# Shaping an antibody against a Clostridium BRCT domain

The target, a BRCT domain-containing protein from Clostridium: MTEVMIDRVDSRNFNYDEGRKTLENEVVVFTGRGFTVRWELAQFARNCRAKVESTVTSRTTLLIVGEKPGGKLIKAKKMGCKIISCDDFYNILMGKDEENDIKEIELSLDILNI

The starting antibody Fv: VH: QVQLQESGPGLVKPSETLSLTCTVSGGSISNPNYFWGWIRQPPGKGLEWIGSISQFGLTTYNPSLKSRVTISVDTSKNQFSLKMNSMTAADTAVYYCARIHVIELDYDSDTQIVYFDYWGQGTLVTVSS VL: QSALTQPPSVSGAPGQRVAISCTGSSAYIGDSTYIHWYQQLPRTAPKLLIYGGTNRASGVPDRFSGSQSGTSASLVITGLQPEDEADYFCQSVDPSTKVFVFGTGTKVTVL

Backbone model:
Amino acid sequence: MTEVMIDRVDSRNFNYDEGRKTLENEVVVFTGRGFTVRWELAQFARNCRAKVESTVTSRTTLLIVGEKPGGKLIKAKKMGCKIISCDDFYNILMGKDEENDIKEIELSLDILNI
Amino acid sequence: QVQLQESGPGLVKPSETLSLTCTVSGGSISNPNYFWGWIRQPPGKGLEWIGSISQFGLTTYNPSLKSRVTISVDTSKNQFSLKMNSMTAADTAVYYCARIHVIELDYDSDTQIVYFDYWGQGTLVTVSS
Amino acid sequence: QSALTQPPSVSGAPGQRVAISCTGSSAYIGDSTYIHWYQQLPRTAPKLLIYGGTNRASGVPDRFSGSQSGTSASLVITGLQPEDEADYFCQSVDPSTKVFVFGTGTKVTVL
């Protein structure tokens, strides 16, 4: 039996103090599927003192985009909101710069020889 | 097929702490579509949800038990655990662990279906002096 | 005082139809919530029977069906069999608090 991909995400490694430097006072909306269920993603953002709303409005400052995003993405682009991926959001929670994330993942895979 | 198995003592003295572990096999506890829960059933009575935990360590507890319950997860061992302080005779029950399946119906709404799809066999915990 | 109420017992002869109600406040049964049903045979763990109000879990016979409307849900067993003698529980989750609640339970007796 082939093992289903296991995504080991451990919130013990989240650095909310560092995440707050990026996310505090942002008005955040989520669209599409992220690395976990919506209410957990929302709680992680709130732990960084972001405000989470369900719809894109003129108050919205940040859209976080997962897989298969809906009409919220179109509206956010039209309004000029800042848009990041859910992977970028994960890296903010980890306290890492966005540009280092891909390099760290690739190095880890290479080292594991998997 | 995923299987869940409770382990821990079957007898606890009054005022002491219950500690139970659920071992998950045939599937990963780190799958984001699942939460992990504890439920109990006093002999001859109904089911009472105790609490749940995600692979990320986020917990939700039954408000009536919250002051004395701690649920934890160890993804490296594929296990999650229950601690319940200050046990009394009223806490005598069969304790079950279970997998909670979360189905998101619309990724742009918060509409979800949330239920227990697989249960452990249960372990009887008796509180007696 | 449970948030979800079921009749304590129902009975029927083999081949008959029985229905089990599950009622509660709009926080637990309403437009944004779904009722799930579990069968518990004597001295065994509960087993998922119906999820999402109407969907049968894998391996559950067609004689089991669920429905949900307003603040009420129902589990119906047609063609009642002796092996259906068990306890049945409904379950919901409050969408705002993420608190899970079980119904009070119904014993089905096959006469």
């Amino acid at each position: 039996m082939t093992e289903v991909m296991i995504d080991r995400v451990d919130s013990r490694n989240f650095n909310y103090d560092e995440g707050r430097k990026t996310l505090e006072n942002e008005v955040v909306v989520f669209t599409g599927r992220g690395f976990t269920v919506r209410w957990e993603l929302a709680q992680f953002a709130r732990n960084c003192r972001a405000k989470v709303e369900s719809t894109v409005t003129s108050r919205t400052t940040l859209l976080i985009v997962g897989e298969k995003p809906g009409g919220k993405l179109i509206k956010a682009k039209k309004m000029g909101c800042k848009i990041i991926s859910c992977d970028d959001f994960y890296n903010i929670l980890m306290g890492k710069d966005e540009e280092n994330d891909i390099k760290e993942i690739e190095l880890s895979l290479d080292i594991l020889n998997i | 097929q995923v299987q869940l198995q409770e382990s821990g003592p079957g007898l606890v003295k009054p005022s002491e702490t219950l500690s139970l572990t659920c071992t998950v096999s045939g599937g990963s506890i780190s799958n984001p579509n699942y939460f992990w829960g504890w439920i109990r059933q006093p002999p001859g009575k109904g089911l009472e949800w105790i609490g749940s935990i995600s692979q990320f360590g986020l917990t939700t507890y039954n408000p009536s038990l919250k002051s004395r319950v701690t649920i934890s997860v160890d993804t490296s061992k594929n296990q999650f655990s229950l601690k319940m302080n200050s046990m009394t005779a009223a806490d005598t029950a069969v304790y079950y662990c279970a997998r909670i399946h979360v189905i998101e119906l619309d990724y742009d709404s918060d509409t979800q279906i949330v239920y227990f799809d697989y249960w452990g066999q249960g372990t009887l915990v008796t509180v007696s002096s | 005082q449970s948030a979800l109420t079921q009749p304590p017992s129902v009975s029927g002869a083999p081949g008959q139809r029985v229905a089990i109600s599950c009622t509660g406040s709009s926080a637990y049964i309403g437009d944004s919530t779904y009722i799930h049903w579990y069968q518990q045979l004597p001295r065994t763990a509960p087993k998922l029977l119906i999820y999402g109000g109407t969907n049968r879990a894998s391996g559950v016979p067609d004689r089991f069906s669920g429905s949900q409307s307003g603040t009420s849900a129902s589990l119906v067993i047609t063609g009642l069999q002796p092996e259906d003698e068990a306890d049945y529980f409904c379950q919901s989750v409050d969408p705002s608090t993420k608190v899970f609640v079980f119904g009070t339970g119904t014993k089905v007796t096959v006469l």

The modelled site centres on target V37, R38, W39 and E40, with S11 and F44 toward one side and T31 and G70 to K72 toward the other. Antibody residues carry a VH or VL label, numbered sequentially along each chain; unlabelled residues belong to the target. Every structure and binding effect here is a computed prediction, with nothing measured.

## CDR-H3 and the neighbouring heavy loops

The first step pairs VH Q55->L with VH E104->D. The glutamine grazes V9, while the glutamate rests on V37 and hydrogen-bonds to the R38 backbone. Would this variant lose grip on the target? No, its predicted grip tightens, and it becomes the current lead. The leucine brushes R8 and V9, the aspartate only skims V37 and R38, and VL V93 now meets W39. These light contacts don't explain the gain, and neither swap can claim it alone.

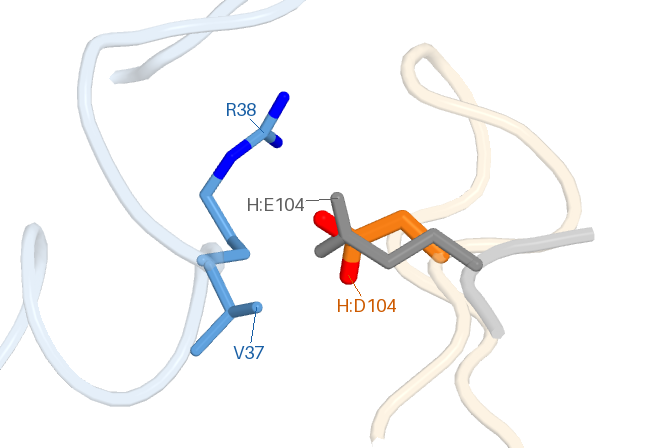
VH E104->D beside V37 and R38, with the old side chain gray, the new one orange and target residues blue. Dashes in these pictures mark polar contacts in a single prediction; the text follows the consensus of the predictions, so the two can differ.

VH Y107 lies against G32 and R33, and its backbone bonds to R38. What does VH Y107->F do to affinity? Nothing meaningful in the prediction, so the lead stands. Phenylalanine keeps all those contacts, suggesting that the hydroxyl is dispensable.

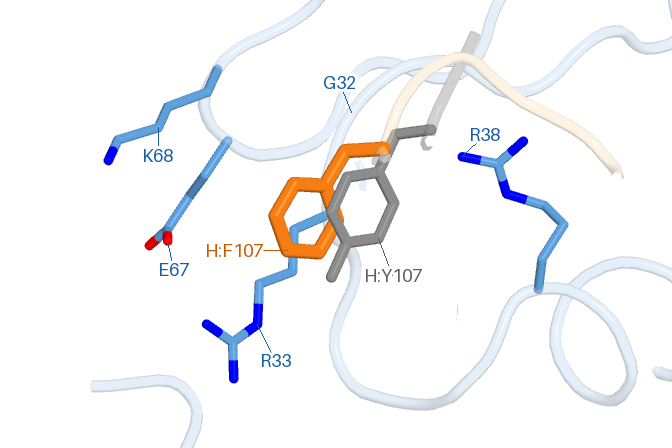
VH Y107->F with target G32, R33 and R38.

Next come VH P32->S and VH F56->Y. The proline lightly touches several residues, including V37; the phenylalanine sits against S11, F14, F35, T36, E40 and F44. Does the pair improve affinity? No, computed affinity is steady, and neither swap is kept. Both new residues hydrogen-bond to R8, but such bonds may only replace ones made with water.

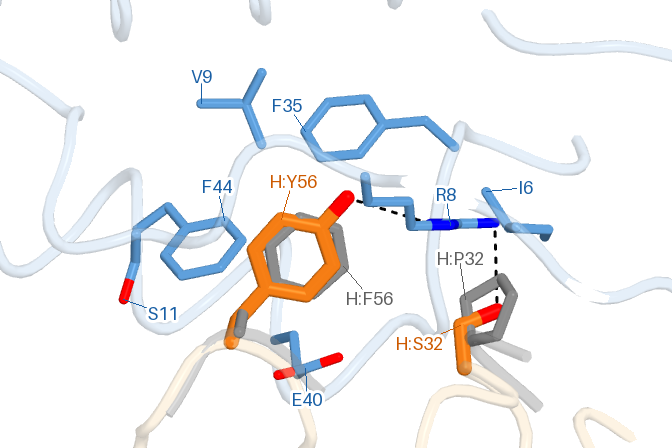
VH F56->Y and VH P32->S with target R8, S11, F35, E40 and F44.

VH D108 hydrogen-bonds to T31 and the G71 backbone, and nestles against G70 and K72. Does the VH D108->F variant hold on more tightly? Seemingly not; its predicted grip loosens, and it is dropped. The model cannot place it reliably, so its contacts are unknown. A bulky ring probably cannot replace a small hydrogen-bond acceptor here.

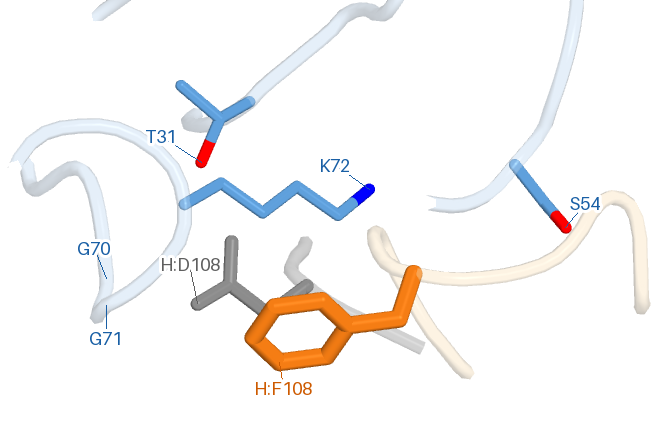
VH D108->F with target T31, G70, G71 and K72.

## Around W39 and R38

VH G57 just reaches S11, while VH Q112 leans on W39 and hydrogen-bonds to it. Do VH G57->N and VH Q112->W together cost any binding? No, predicted binding holds, and the lead is unchanged. The asparagine grazes S11 and R12, and the tryptophan contacts W39 without the hydrogen bond. A bond from the VH F56 backbone to S11 and the VL V93 contact with W39 also go; the larger ring may compensate.

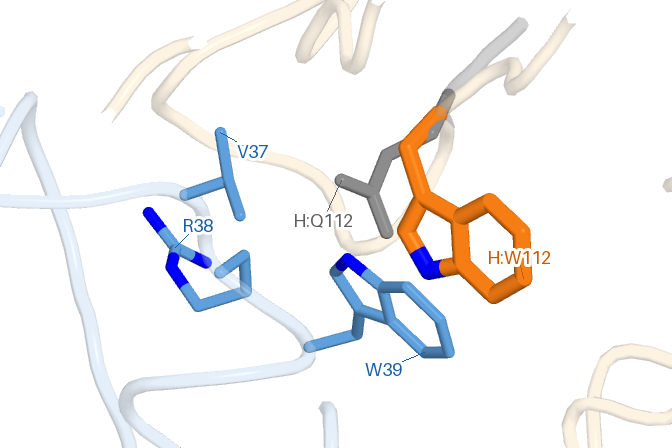
VH Q112->W with target V37, R38 and W39.

VH Y107->W enlarges the ring that lies on G32 and R33. Would it weaken the grip? No, the modelled grip stays the same, and tyrosine remains. The contacts are unchanged, including the backbone bond to R38, so this spot appears indifferent to which aromatic it gets.

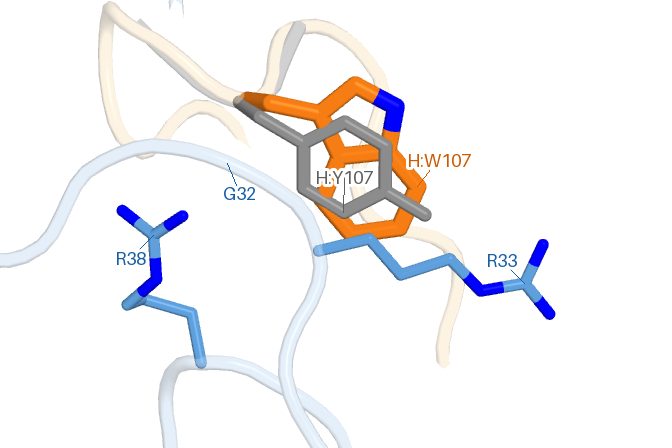
VH Y107->W with target G32, R33 and R38.

VL V93 sits against W39. What does VL V93->W do to affinity? It lowers the predicted affinity, so valine stays. The new ring hardly reaches W39, and VH Q112 and VH V114 both lose their packing there. The extra bulk likely disturbs the cluster around that target side chain.

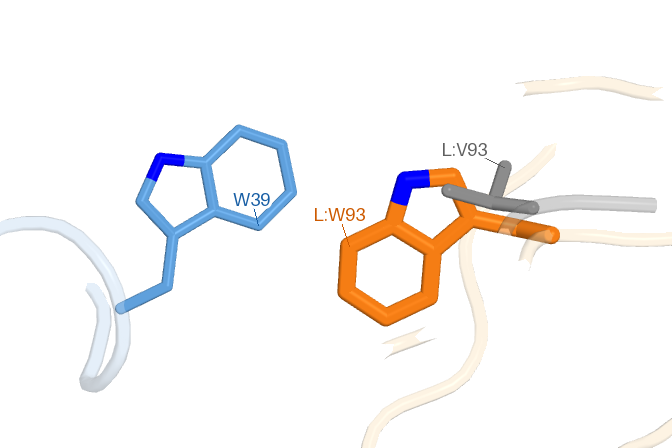
VL V93->W with target W39.

VL K98 also rests on W39. Can VL K98->M improve affinity? Yes, predicted affinity improves, giving a new lead. Methionine keeps the contact, but the antibody shifts: VH L58 meets W39, the VL S96 backbone bonds to it, and VH L55 settles on R8. Meanwhile VH Q112, VH V114 and VL V93 ease away from W39. A flexible, uncharged side chain plausibly suits this aromatic surface, especially with positive R46 nearby.

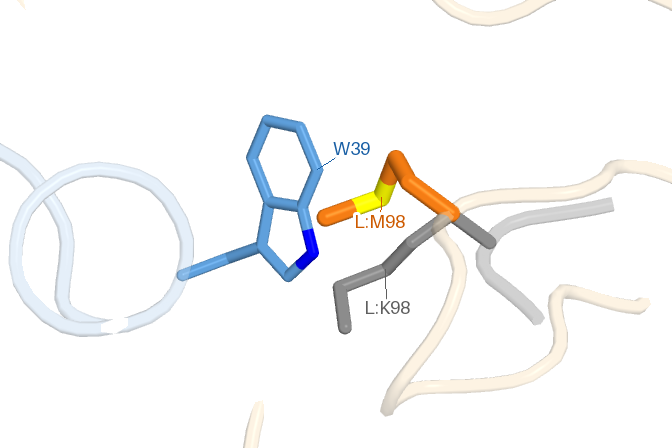
VL K98->M with target W39.

In this lead, VH Q112 only brushes R38 and W39. Does the VH Q112->L variant hold on more tightly? Seemingly not; its predicted grip loosens sharply, and it is discarded. Leucine skims W39, while farther away VH L55 leaves R8 and VH F56 loses packing on S11 and F14. The local contacts don't explain so large a drop, particularly since tryptophan was tolerated in an earlier pairing.

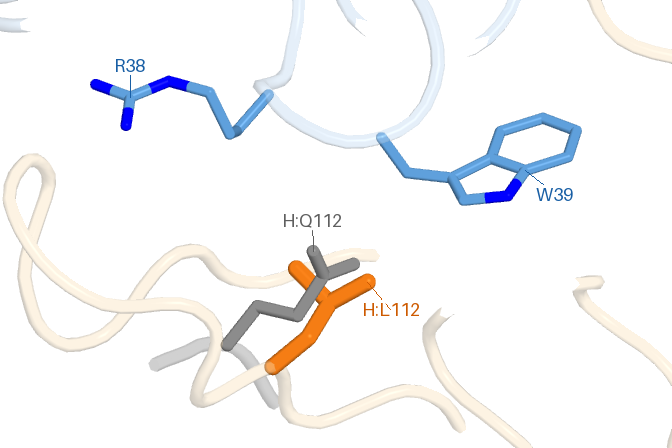
VH Q112->L with target R38 and W39.

## Between R38 and K72

VH D110 forms salt bridges with R38 and K72 and lies against target S54. Does VH D110->V cost any binding? Yes, predicted binding falls, and the aspartate stays. Valine retains only a faint touch on S54, probably leaving both positive residues without their counter-charge.

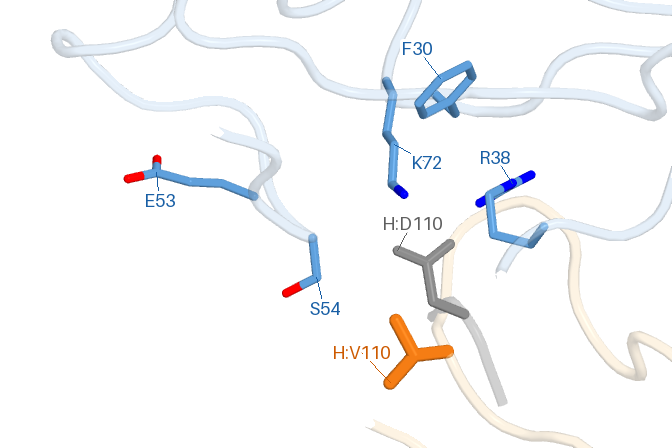
VH D110->V with target R38, S54 and K72.

The following step combines VH D110->T, at the same salt bridges, with VH V102->A, where valine presses on V37. Would this variant lose grip? Yes, its predicted grip loosens greatly, and both swaps are dropped. Threonine contacts S54 but forms neither bridge, alanine scarcely reaches V37, and the VL S96 bond to W39 disappears. Lost charge and lost packing may both contribute, in unknown shares.

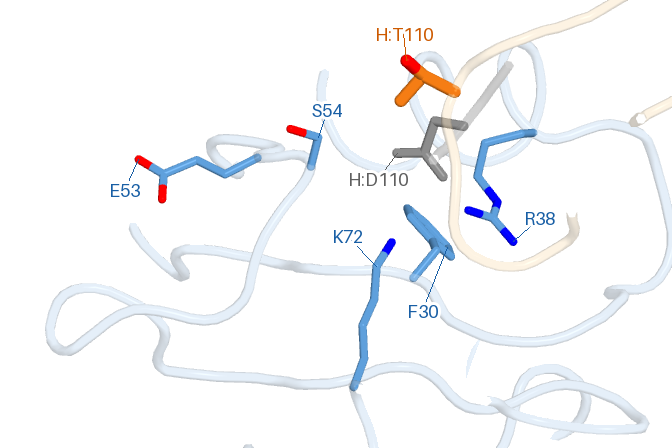
VH D110->T with target R38, S54 and K72.

## CDR-L3 and the heavy-chain contacts

VL S96 hydrogen-bonds to W39 through its backbone. What does VL S96->T do to affinity? It raises the computed affinity, and the variant takes over as lead. The backbone now bonds to R46 as well. Threonine's branched side chain may steady the loop in a shape that reaches both.

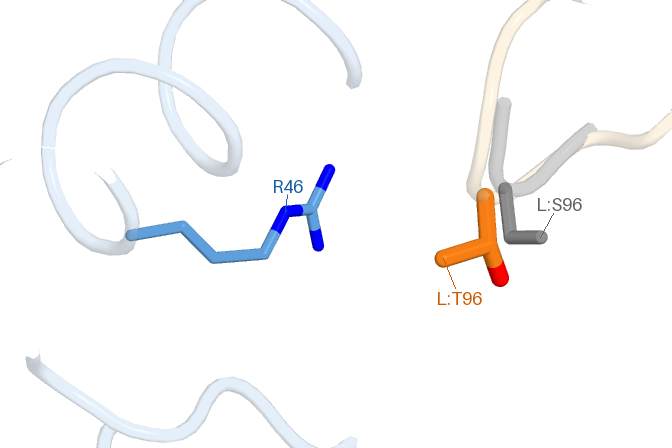
VL S96->T with target R46.

VH P32 now grazes V37, while VH F56 lies against F14, F35, T36, E40 and F44, with backbone bonds to S11 and E40. Do VH P32->G and VH F56->L together improve affinity? Yes, predicted affinity improves, and both join the lead. Leucine keeps the backbone bonds and trades F14 for V9, while glycine brushes M5. VH N33 also meets V37, and VH Y107 bonds to R33. A freer loop and a smaller hydrophobic side chain may seat better, though their effects can't be separated.

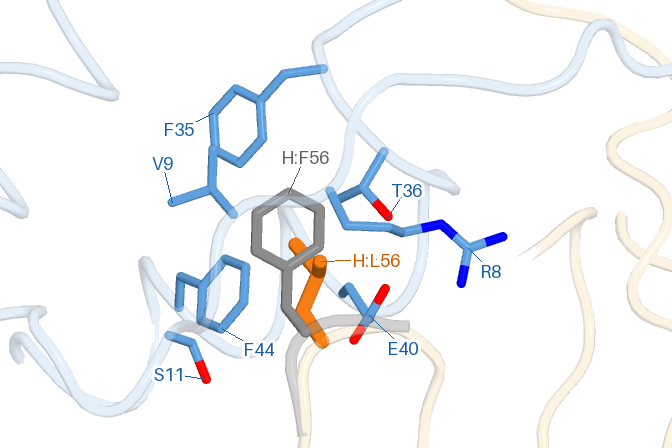
VH F56->L with target V9, S11, F35, T36, E40 and F44.

Next are VH D108->Y and VH Q112->Y. The aspartate still bonds to T31 and the G71 backbone, and the glutamine rests on W39 and bonds to its backbone. Does this variant hold on more tightly? Seemingly not; its modelled grip loosens, so the lead stands. VH Y108 gives up T31 and G71 for P69 and a bond to the K68 backbone, while VH Y112 touches W39 without a hydrogen bond. Either could be responsible, though the result echoes the earlier phenylalanine at VH 108.

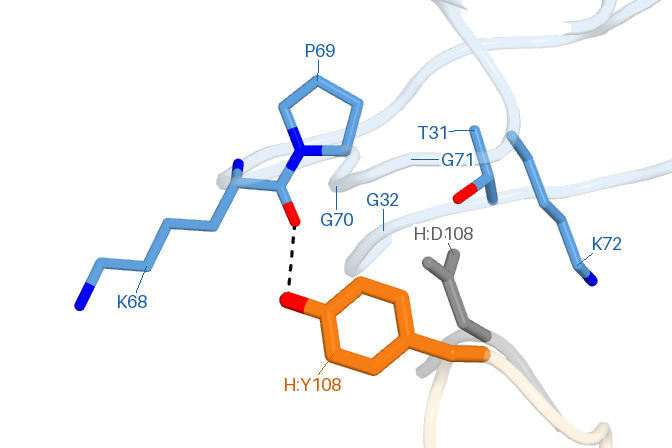
VH D108->Y with target T31, K68, P69, G70, G71 and K72.

VL P95 makes only glancing contact with W39. Does VL P95->L cost any binding? No, predicted binding holds, and proline stays. Leucine is just as peripheral, which probably explains the result, although VH Q112 loses its packing on W39.

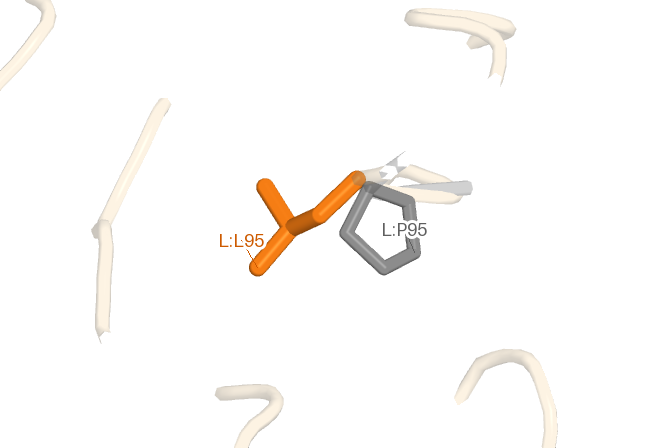
VL P95->L, with no target residue close enough to be drawn.

## What this target wants

The best design carries VH P32->G, VH Q55->L, VH F56->L, VH E104->D, VL S96->T and VL K98->M. It is predicted to bind far better than the start, with a confidently modelled interface.

Its sequence: VH: QVQLQESGPGLVKPSETLSLTCTVSGGSISNGNYFWGWIRQPPGKGLEWIGSISLLGLTTYNPSLKSRVTISVDTSKNQFSLKMNSMTAADTAVYYCARIHVIDLDYDSDTQIVYFDYWGQGTLVTVSS VL: QSALTQPPSVSGAPGQRVAISCTGSSAYIGDSTYIHWYQQLPRTAPKLLIYGGTNRASGVPDRFSGSQSGTSASLVITGLQPEDEADYFCQSVDPTTMVFVFGTGTKVTVL

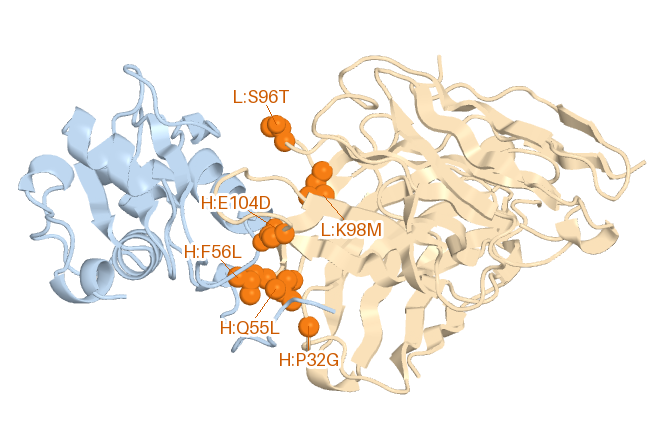
The final complex, with the target pale blue, the antibody pale orange and changed side chains as orange spheres.

The predictions favor two aspartates in CDR-H3: VH D108 to accept hydrogen bonds from T31 and the G71 backbone, and VH D110 to pair with R38 and K72. Beside them, VH 107 accepts any of the three aromatics tried.

Across the rest of the site, they favor moderately sized hydrophobic residues, with VH L56 against F35 and F44, VH L58 and VL M98 on W39, and VH V102 on V37. The leucine at VH 56 earned its place only alongside VH G32. Polar contacts complete the interface around W39, through VH Q112 and the backbone of VL T96, which also reaches R46.

The changes to avoid, according to the predictions, are aromatics at VH 108, loss of the charge at VH 110, leucine at VH 112 and tryptophan at VL 93.